# Fitting a helical minibinder to a charged enzyme surface

Charged side chains are comfortable in water, so a binder that covers them must offer something in return. That is the problem at this site on homoarginine-6-hydroxylase 2-ODD-C23.2 from Arabidopsis thaliana, where acidic and basic residues mingle with aromatic rings, largely on loops.

Target sequence: MVIYHRKVVFTYVRAKRFYHFLNIEMVTDFKSLLPVIDISPLLAKCDDFDMAEDAGVVEVVGKLDRACRDVGFFYVIGHGISDDLINKVKEMTHQFFELPYEEKLKIKITPTAGYRGYQRIGVNFTSGKQDMHEAIDCYREFKQGKHGDIGKVLEGPNQWPGNPQEYKDLMEKYIKLCTDLSRNILRGISLALGGSPYEFEGKMLRDPFWVMRIIGYPGVNQENVIGCGAHTDYGLLTLINQDDDKTALQVKNVDGDWIPAIPIPGSFICNIGDMLTILSNGVYQSTLHKVINNSPKYRVCVAFFYETNFEAEVEPLDIFKEKHPRKETSQVAKRVVYGQHLINKVLTTFANLVENS

Starting minibinder, 114 residues: DERVKRLIEFAEELLKEAEELIKNGDLEEAIKAAEWLLLEVKYLIFLARMLMEQGDLEAARRLLQLATELINLAQEIVDLALKLNPDSEEAKRLLEEVKKLIDRLEQLLEEIKN

Co-folded model of the target and the binder:
Amino acid sequence: MVIYHRKVVFTYVRAKRFYHFLNIEMVTDFKSLLPVIDISPLLAKCDDFDMAEDAGVVEVVGKLDRACRDVGFFYVIGHGISDDLINKVKEMTHQFFELPYEEKLKIKITPTAGYRGYQRIGVNFTSGKQDMHEAIDCYREFKQGKHGDIGKVLEGPNQWPGNPQEYKDLMEKYIKLCTDLSRNILRGISLALGGSPYEFEGKMLRDPFWVMRIIGYPGVNQENVIGCGAHTDYGLLTLINQDDDKTALQVKNVDGDWIPAIPIPGSFICNIGDMLTILSNGVYQSTLHKVINNSPKYRVCVAFFYETNFEAEVEPLDIFKEKHPRKETSQVAKRVVYGQHLINKVLTTFANLVENS
Amino acid sequence: DERVKRLIEFAEELLKEAEELIKNGDLEEAIKAAEWLLLEVKYLIFLARMLMEQGDLEAARRLLQLATELINLAQEIVDLALKLNPDSEEAKRLLEEVKKLIDRLEQLLEEIKN
């Protein structure tokens, strides 16, 4: 391991010097590395009272702080979720998307299904451009009436594929693990912001809503096919589990450059969202990202979005306003009601989907 | 200080909600409240330790006393749950957490005396 790392660094330095000698500017491949964070020290201590003083936790927290201040995207390793589970999620998703269209339509998205279910290729648009993907939309299930009239729109069970037969049980196990992992990463992020470990587990955050988007990108024989247009994520934290044989995800860094998120087998890609930007009082900025497909192979991406409580009125947390005051020339952030925004987005997306069918 | 005041008010609100759930016999919801009481205890302990490091021992004592009230109610809920269903894995897990938090509270209260 150390020997391979030294060889990679040495080769990079030699290549950079060669291009400089020829007066050729280095290509993006050397500028496009996202941070890789081994969070196992954080996970080993995240339930301990003294976690904030543990040397391993302090090191992880420092890496999280730098990543979130810089690009807002990073790889997570040492996360404790087995390779078998991560791969089985993708394998079963491949099996579902390979089914005939009529079989996939059996779980199509409808209002009576709570806006949960399958969406065919080509009906989604981002910023006016067609997204070349198909998807299954899933949301946290909740008891009828729990979230009032606004939540009624999203009531009902998720529509899980019946083929493969084990799909539902696998995905429910995976969702629980992703929820727990996200909570533990957020304890590290809370420490990175200078708070207690638990700042993202307060009254309006400790019973989080979640969204899962199970995405299939058809293979293409053309260059630069838009799989998903540029956007930021709305919630707190996103965990991305994707096929590892081609790079399609691109991330906009602080310099305004698009850099590729090269898949690392066995890792999650993790990024921060708009609600975390608000809660942190703007210290961490959510990051524009897009999916550009150049591969003839079908690709799967399972994105898990860790959100606030459905009823959360999201505003900067007091501790982070105190530790990270904004300049007086900044606009005071409006309180955002998470559930109202989510439902508005769901309804708008579905209306556009019907129009473009 | 205003943040400490709001924290105390929130913890007292949570305590009242949990007591009402027990009174109404809604045991499964009371178990969820016990889990959230224990999370609040962890937060109170963290803040109390910060106040002890700053030398504000009276404020730290007040937070630890509130944490003690929260954990005592959580323990009552867990004990009742185990009497009614000894095989509850959730209640067993919470009982172990209660024991760890009690030990930590006793340690911190002794440190304030010294």
């Amino acid at each position: 391991m150390v020997i391979y790392h030294r060889k990679v660094v040495f080769t990079y330095v030699r290549a950079k010097r060669f291009y400089h000698f020829l007066n050729i500017e280095m290509v993006t491949d050397f500028k496009s590395l996202l941070p890789v964070i081994d969070i196992s020290p954080l996970l080993a201590k995240c339930d301990d009272f003294d976690m904030a003083e543990d040397a391993g936790v302090v090191e992880v927290v420092g890496k999280l702080d730098r990543a979130c201040r810089d690009v807002g995207f990073f790889y997570v390793i040492g996360h404790g979720i087995s390779d078998d589970l991560i791969n089985k999620v993708k394998e079963m998703t491949h099996q579902f998307f390979e089914l005939p269209y009529e079989e996939k339509l059996k779980i199509k998205i409808t209002p009576t299904a709570g806006y949960r279910g399958y969406q065919r290729i080509g009906v989604n648009f981002t910023s006016g451009k067609q997204d070349m993907h198909e998807a299954i939309d899933c949301y946290r299930e909740f008891k009828q009436g729990k979230h009032g009239d606004i939540g009624k729109v999203l009531e009902g069970p998720n529509q899980w594929p019946g083929n493969p037969q084990e799909y539902k049980d696998l995905m429910e196990k995976y969702i629980k693990l992703c929820t727990d992992l996200s909570r533990n990463i957020l304890r590290g992020i809370s420490l990175a912001l200078g708070g207690s470990p638990y700042e993202f587990e307060g009254k309006m955050l400790r019973d989080p809503f979640w969204v899962m988007r199970i995405i299939g990108y058809p293979g293409v024989n053309q260059e630069n096919v838009i799989g998903c247009g540029a956007h930021t994520d709305y919630g707190l934290l996103t965990l991305i589990n994707q096929d590892d044989d081609k790079t399609a995800l691109q991330v906009k860094n602080v310099d305004g450059d698009w850099i590729p998120a090269i898949p690392i087998p066995g890792s999650f890609i993790c990024n921060i969202g708009d609600m975390l930007t608000i809660l942190s009082n703007g210290v961490y900025q959510s990051t524009l990202h897009k999916v550009i497909n150049n591969s003839p192979k079908y690709r799967v991406c399972v994105a898990f979005f860790y959100e606030t409580n459905f009823e959360a009125e999201v505003e900067p947390l007091d501790i982070f306003k105190e530790k990270h005051p904004r300049k007086e020339t900044s606009q005071v952030a409006k309180r955002v009601v998470y559930g109202q925004h989510l439902i508005n987005k769901v309804l708008t997306t579905f209306a556009n989907l019907v129009e473009n069918s | 200080d205003e943040r400490v005041k709001r924290l105390i008010e929130f913890a007292e609100e949570l305590l009242k909600e949990a007591e009402e759930l027990i009174k109404n016999g809604d045991l499964e919801e009371a178990i969820k409240a016990a889990e959230w009481l224990l999370l609040e205890v962890k937060y109170l302990i963290f803040l109390a330790r910060m106040l002890m490091e700053q030398g504000d021992l009276e404020a730290a004592r007040r937070l630890l006393q509130l944490a003690t009230e929260l954990i005592n109610l959580a323990q009552e809920i867990v004990d009742l749950a185990l009497k009614l269903n000894p095989d509850s894995e959730e209640a067993k897990r919470l009982l172990e957490e209660v024991k760890k938090l009690i030990d930590r509270l006793e340690q911190l209260l002794e440190e304030i005396k010294n």

Every structure and binding outcome here is computed rather than measured. Each candidate is built from, and compared with, the best design so far, and all swaps are in the binder.

## 1. F10I and E17Y

How do F10I and E17Y change binding? Prediction: they boost it.

In helix 1, F10 rests against target K203, whereas the smaller I10 only grazes target R206, which binder L14 now packs against. Position 17 has no lasting contact before or after. Neither swap can be credited alone, and both carry forward.

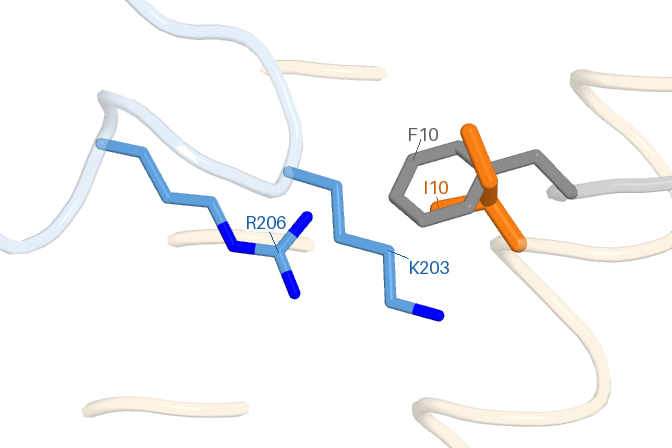
F10I beside target K203 and R206, with the old side chain gray, the new one orange and target residues blue. Here and below, any dashes link polar atoms that lie close in one sampled model; the text follows the consensus of the predictions, so the two can differ.

## 2. I10Y, E13L and Y17E

Would I10Y, E13L and Y17E tighten or loosen the grip? Prediction: loosen it slightly.

Y10 hydrogen-bonds to target R206 and E17 forms a salt bridge with it, but binder L14 and E40 lose that arginine. Leucine also cannot keep E13's salt bridge to target K203. The losses may just outweigh the gains.

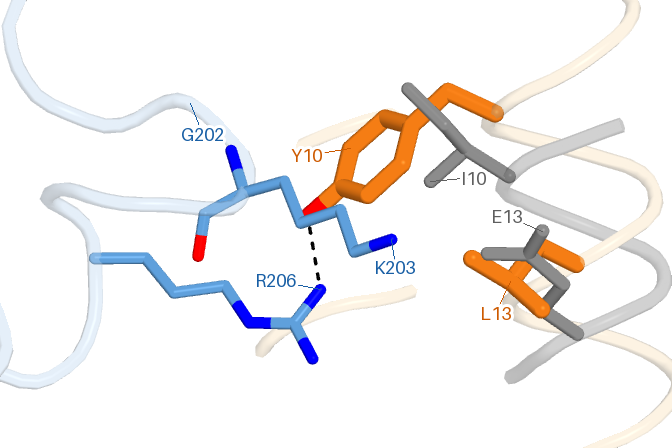
I10Y and E13L with target G202, K203 and R206.

## 3. I10R

Does the I10R candidate gain or lose affinity? Prediction: neither; it stays about the same.

Arginine brushes target G202 and K203 where isoleucine brushed R206, apparently exchanging one marginal fit for another. I10 stays.

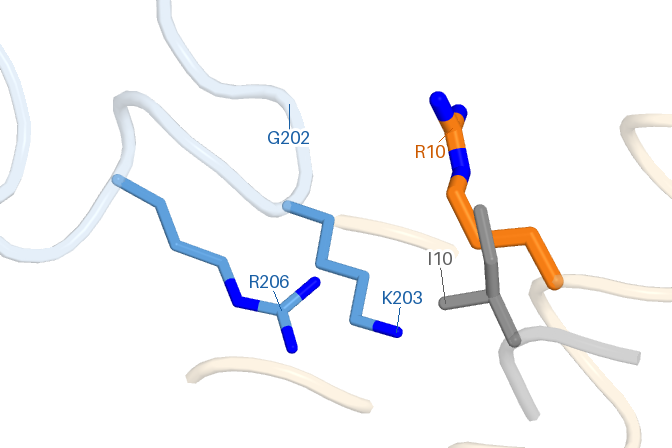
I10R with target G202, K203 and R206.

## 4. I10W and Y17E

Is binding up, down or flat after I10W and Y17E? Prediction: down.

The large tryptophan ring lies against target G202 and K203, while E17 finds no stable partner. Binder L14 and E40 lose target R206, but they do so in candidate 3 too, so that alone is a poor explanation.

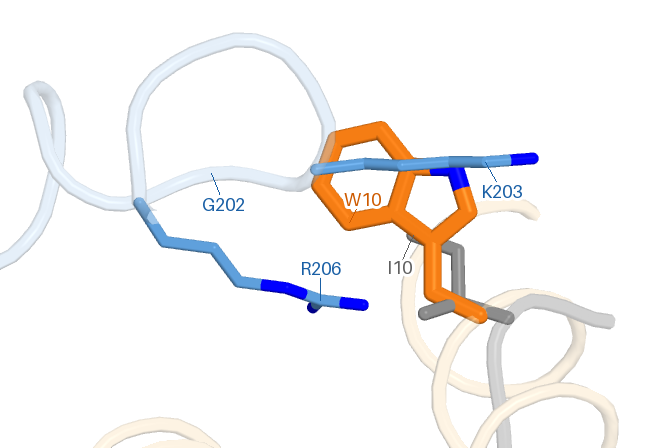
I10W with target G202, K203 and R206.

## 5. I10L and Y17E

Is binding increased, decreased or unchanged by I10L and Y17E? Prediction: decreased.

L10 settles against target K203, and E17 skims target R206. These contacts do not explain the decline, though candidates 2 and 4 also carry Y17E.

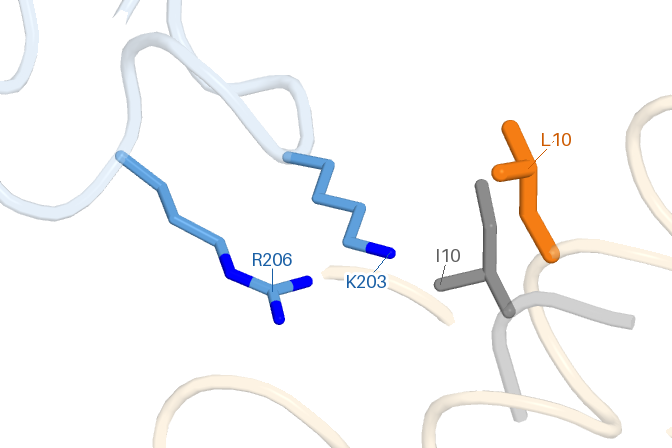
I10L with target K203 and R206.

## 6. R3A, I10A and L47Y

What do R3A, I10A and L47Y do to binding? Prediction: they boost it greatly.

On helix 2, L47 has no steady partner, but tyrosine's longer reach and hydroxyl provide a hydrogen bond to target E199. A3 nestles against target I319, which R3 only grazed, and its backbone hydrogen-bonds to target E322. A10 sits clear of the target. All three carry forward, sharing the credit.

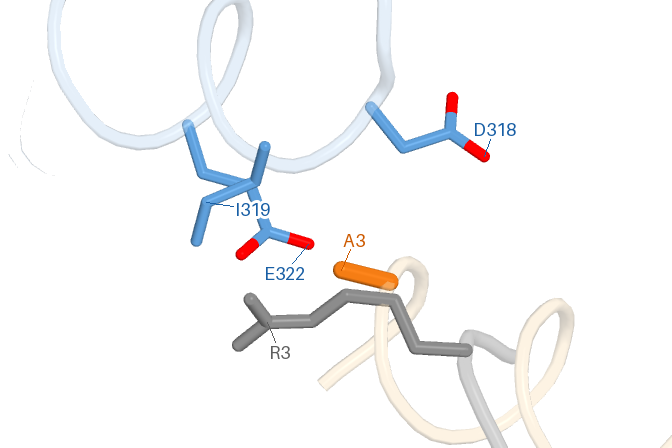
R3A near target D318, I319 and E322, with the old binder laid onto the new pose.

## 7. Y17E

Would Y17E alone tighten or loosen the grip? Prediction: loosen it.

Glutamate gains a salt bridge to target R206 where tyrosine has no lasting contact. Elsewhere, binder A3 lets go of target I319 and E322, and binder E29 loses target K143. An attractive local charge pair may come at a cost farther away.

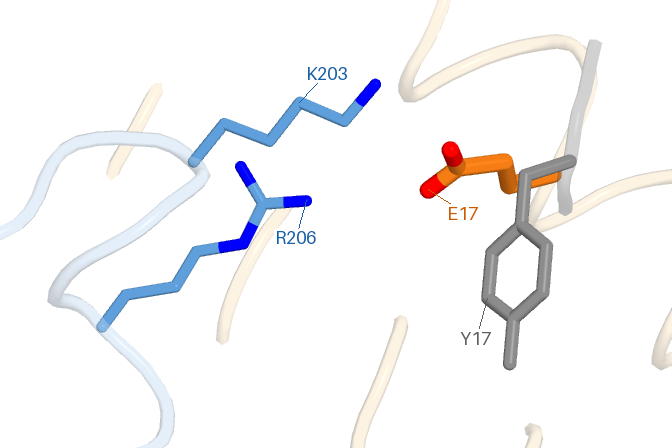
Y17E with target K203 and R206.

## 8. Y47E

Does the Y47E candidate gain or lose affinity? Prediction: it loses affinity.

The hydrogen bond to target E199 gives way to two neighboring negative charges, which probably repel. Binder A3 also loses its contacts. This supports keeping tyrosine, without showing how much of candidate 6's gain it supplies.

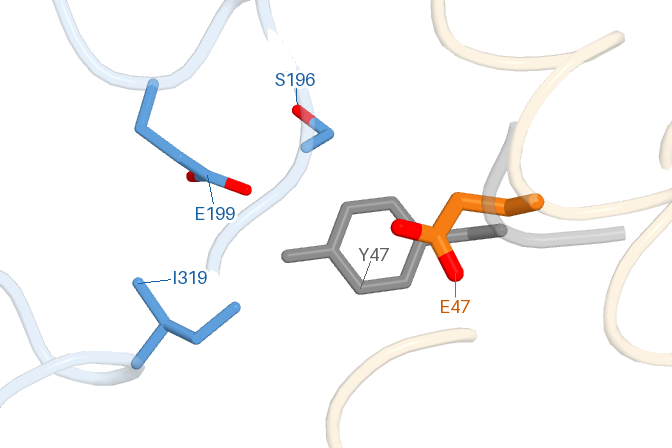
Y47E with target S196, E199 and I319.

## 9. K100L

Up, down or flat: where does K100L take binding? Prediction: flat.

Lysine and leucine alike only skim target F49 from helix 4. Extra hydrophobicity presumably buys little at such a glancing contact, and K100 stays.

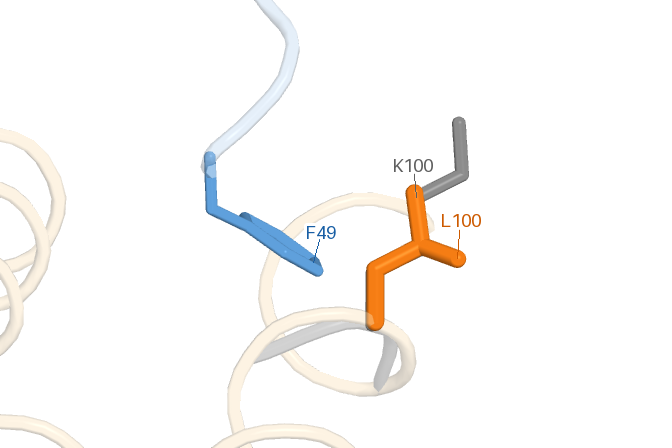
K100L beside target F49.

## 10. K5E and L39I

Do K5E and L39I leave binding increased, decreased or unchanged? Prediction: increased.

Position 5, in helix 1, stays off the target. In helix 2, I39 meets target Y198 and E201 just as leucine does. Binder Y47 gains a hydrogen bond to the backbone of target S196, while A3 loses its contacts. Isoleucine's branching may subtly adjust the fit, but neither swap is tested alone. Both carry forward.

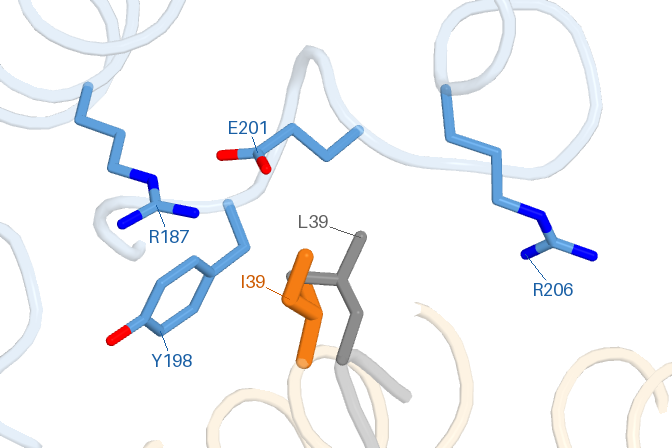
L39I with target R187, Y198, E201 and R206.

## 11. K42V

How does K42V change binding? Prediction: it erodes it severely.

From helix 2, K42 lies against target Y198 and hydrogen-bonds to the backbone of target D47. Valine packs against target F49 and Y198, but its short, nonpolar side chain cannot make that bond. Lysine's reach and polar tip probably matter here.

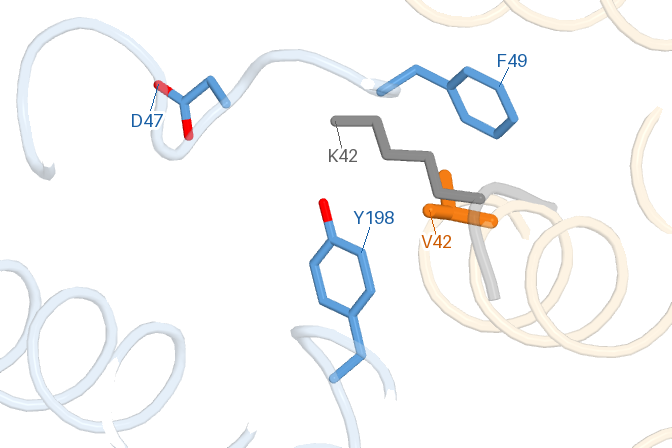
K42V with target D47, F49 and Y198.

## 12. A10R

Would A10R tighten or loosen the grip? Prediction: tighten it.

Where alanine has no stable contact, arginine lies along target G202 and hydrogen-bonds to the backbone of target Y198. Binder E40 also pairs with target R206. These gains seem to outweigh R10's proximity to that positive charge and binder Y43's lost bond to target E199. R10 carries forward. Its flat result in candidate 3 comes against a different residue and background.

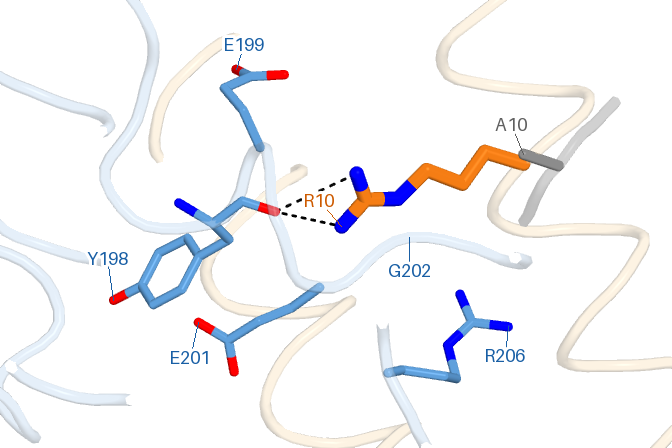
A10R with target Y198, E199, E201, G202 and R206.

## 13. A3R and I45F

Is affinity gained or lost with A3R and I45F? Prediction: neither, to any clear degree.

Both positions start without steady contacts. R3 grazes target E322, and F45, on helix 2, packs against target F49. Binder K42 loses its bond to target D47, possibly cancelling the benefit. Neither swap is kept.

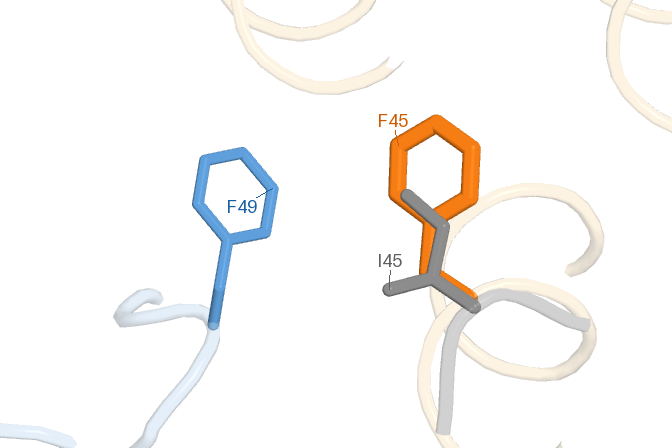
I45F beside target F49.

## 14. E13W and I39H

Is binding up, down or flat after E13W and I39H? Prediction: sharply down.

Beforehand, E13 touches target K203 and pairs with R206, while I39 rests on target Y198 and E201. Afterward, the binder cannot be placed reliably, so its contacts are unknown. Losing the charge, adding bulk or putting a polar ring at a packing position could each contribute.

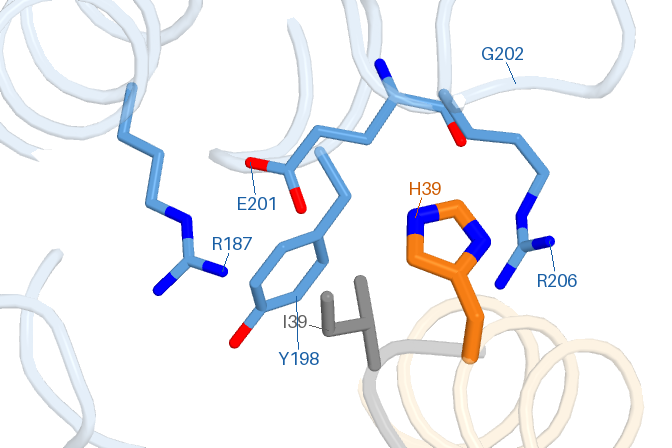
I39H with target R187, Y198, E201, G202 and R206.

## 15. D1S, E40D and E53K

Is binding increased, decreased or unchanged by D1S, E40D and E53K? Prediction: essentially unchanged.

Position 1, at the binder's tip, remains unengaged. On helix 2, the shorter D40 keeps the salt bridge to target R206, and binder K53 makes a new one to target E53. Competition from water may limit its value. None of these swaps is kept.

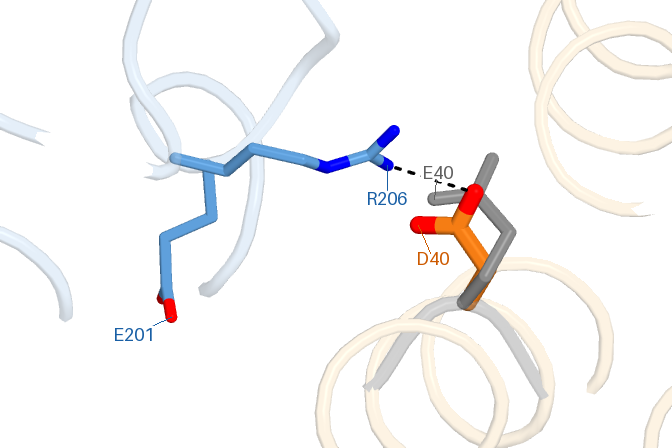
E40D with target E201 and R206.

## 16. A30L and E40D

What do A30L and E40D do to binding? Prediction: they leave it much as it is.

Position 30, in helix 2, has no steady contact either way. This time D40 loses the salt bridge to target R206, suggesting that pairing is dispensable, although a new one between binder D26 and target K143 may compensate. The best design so far stands.

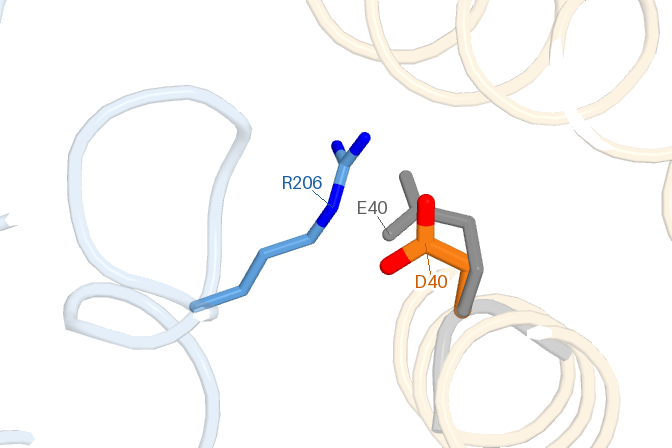
E40D beside target R206.

## 17. D1S and Y17E

Would D1S and Y17E tighten or loosen the grip? Prediction: neither, likely.

S1 stays off the target, and E17 lightly touches target R206, which Y17 does not steadily reach. The contacts leave it unclear why Y17E is tolerated here, though the A3 contacts lost in candidate 7 are already absent. Neither swap is kept.

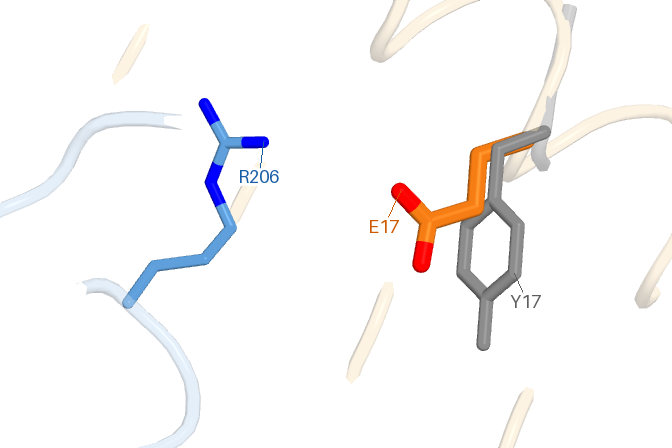
Y17E beside target R206.

## What this target wants from a binder

Candidate 12 is the best overall, predicted to bind far better than the starting design. It carries R3A, K5E, F10R, E17Y, L39I and L47Y.

Final sequence: DEAVERLIERAEELLKYAEELIKNGDLEEAIKAAEWLLIEVKYLIFYARMLMEQGDLEAARRLLQLATELINLAQEIVDLALKLNPDSEEAKRLLEEVKKLIDRLEQLLEEIKN

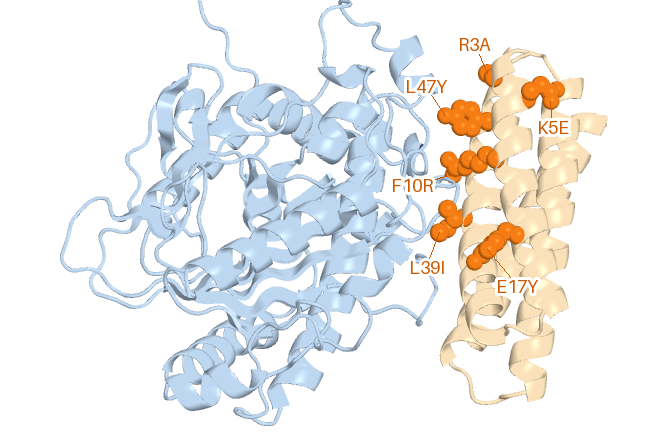
The whole final complex, with the target pale blue, the binder pale orange and side chains that differ from the start as orange spheres.

The predictions favor a binder that packs around the target loop from S196 to D207 and hydrogen-bonds to the target's backbone. On helix 2, that means a branched hydrophobic residue at 39 against target Y198, lysine at 42 reaching target D47, and tyrosine at 47 engaging target S196 and E199. On helix 1, they favor arginine at 10 in this background, with E13 retained beside target K203 and R206. Tyrosine is the safer choice at 17, despite making no steady contact.

Binder W36, Y43 and F46 also line that loop, L101 and R104 cover target F49, and binder R6 pairs with target D318 and E322, though no swap tests these positions.

The predictions argue against an acid at 47, a short nonpolar residue at 42, and the combination of W13 and H39. They also give little reason to chase extra salt bridges or more hydrophobic surface near target F49, since a new contact often brings no gain in predicted binding.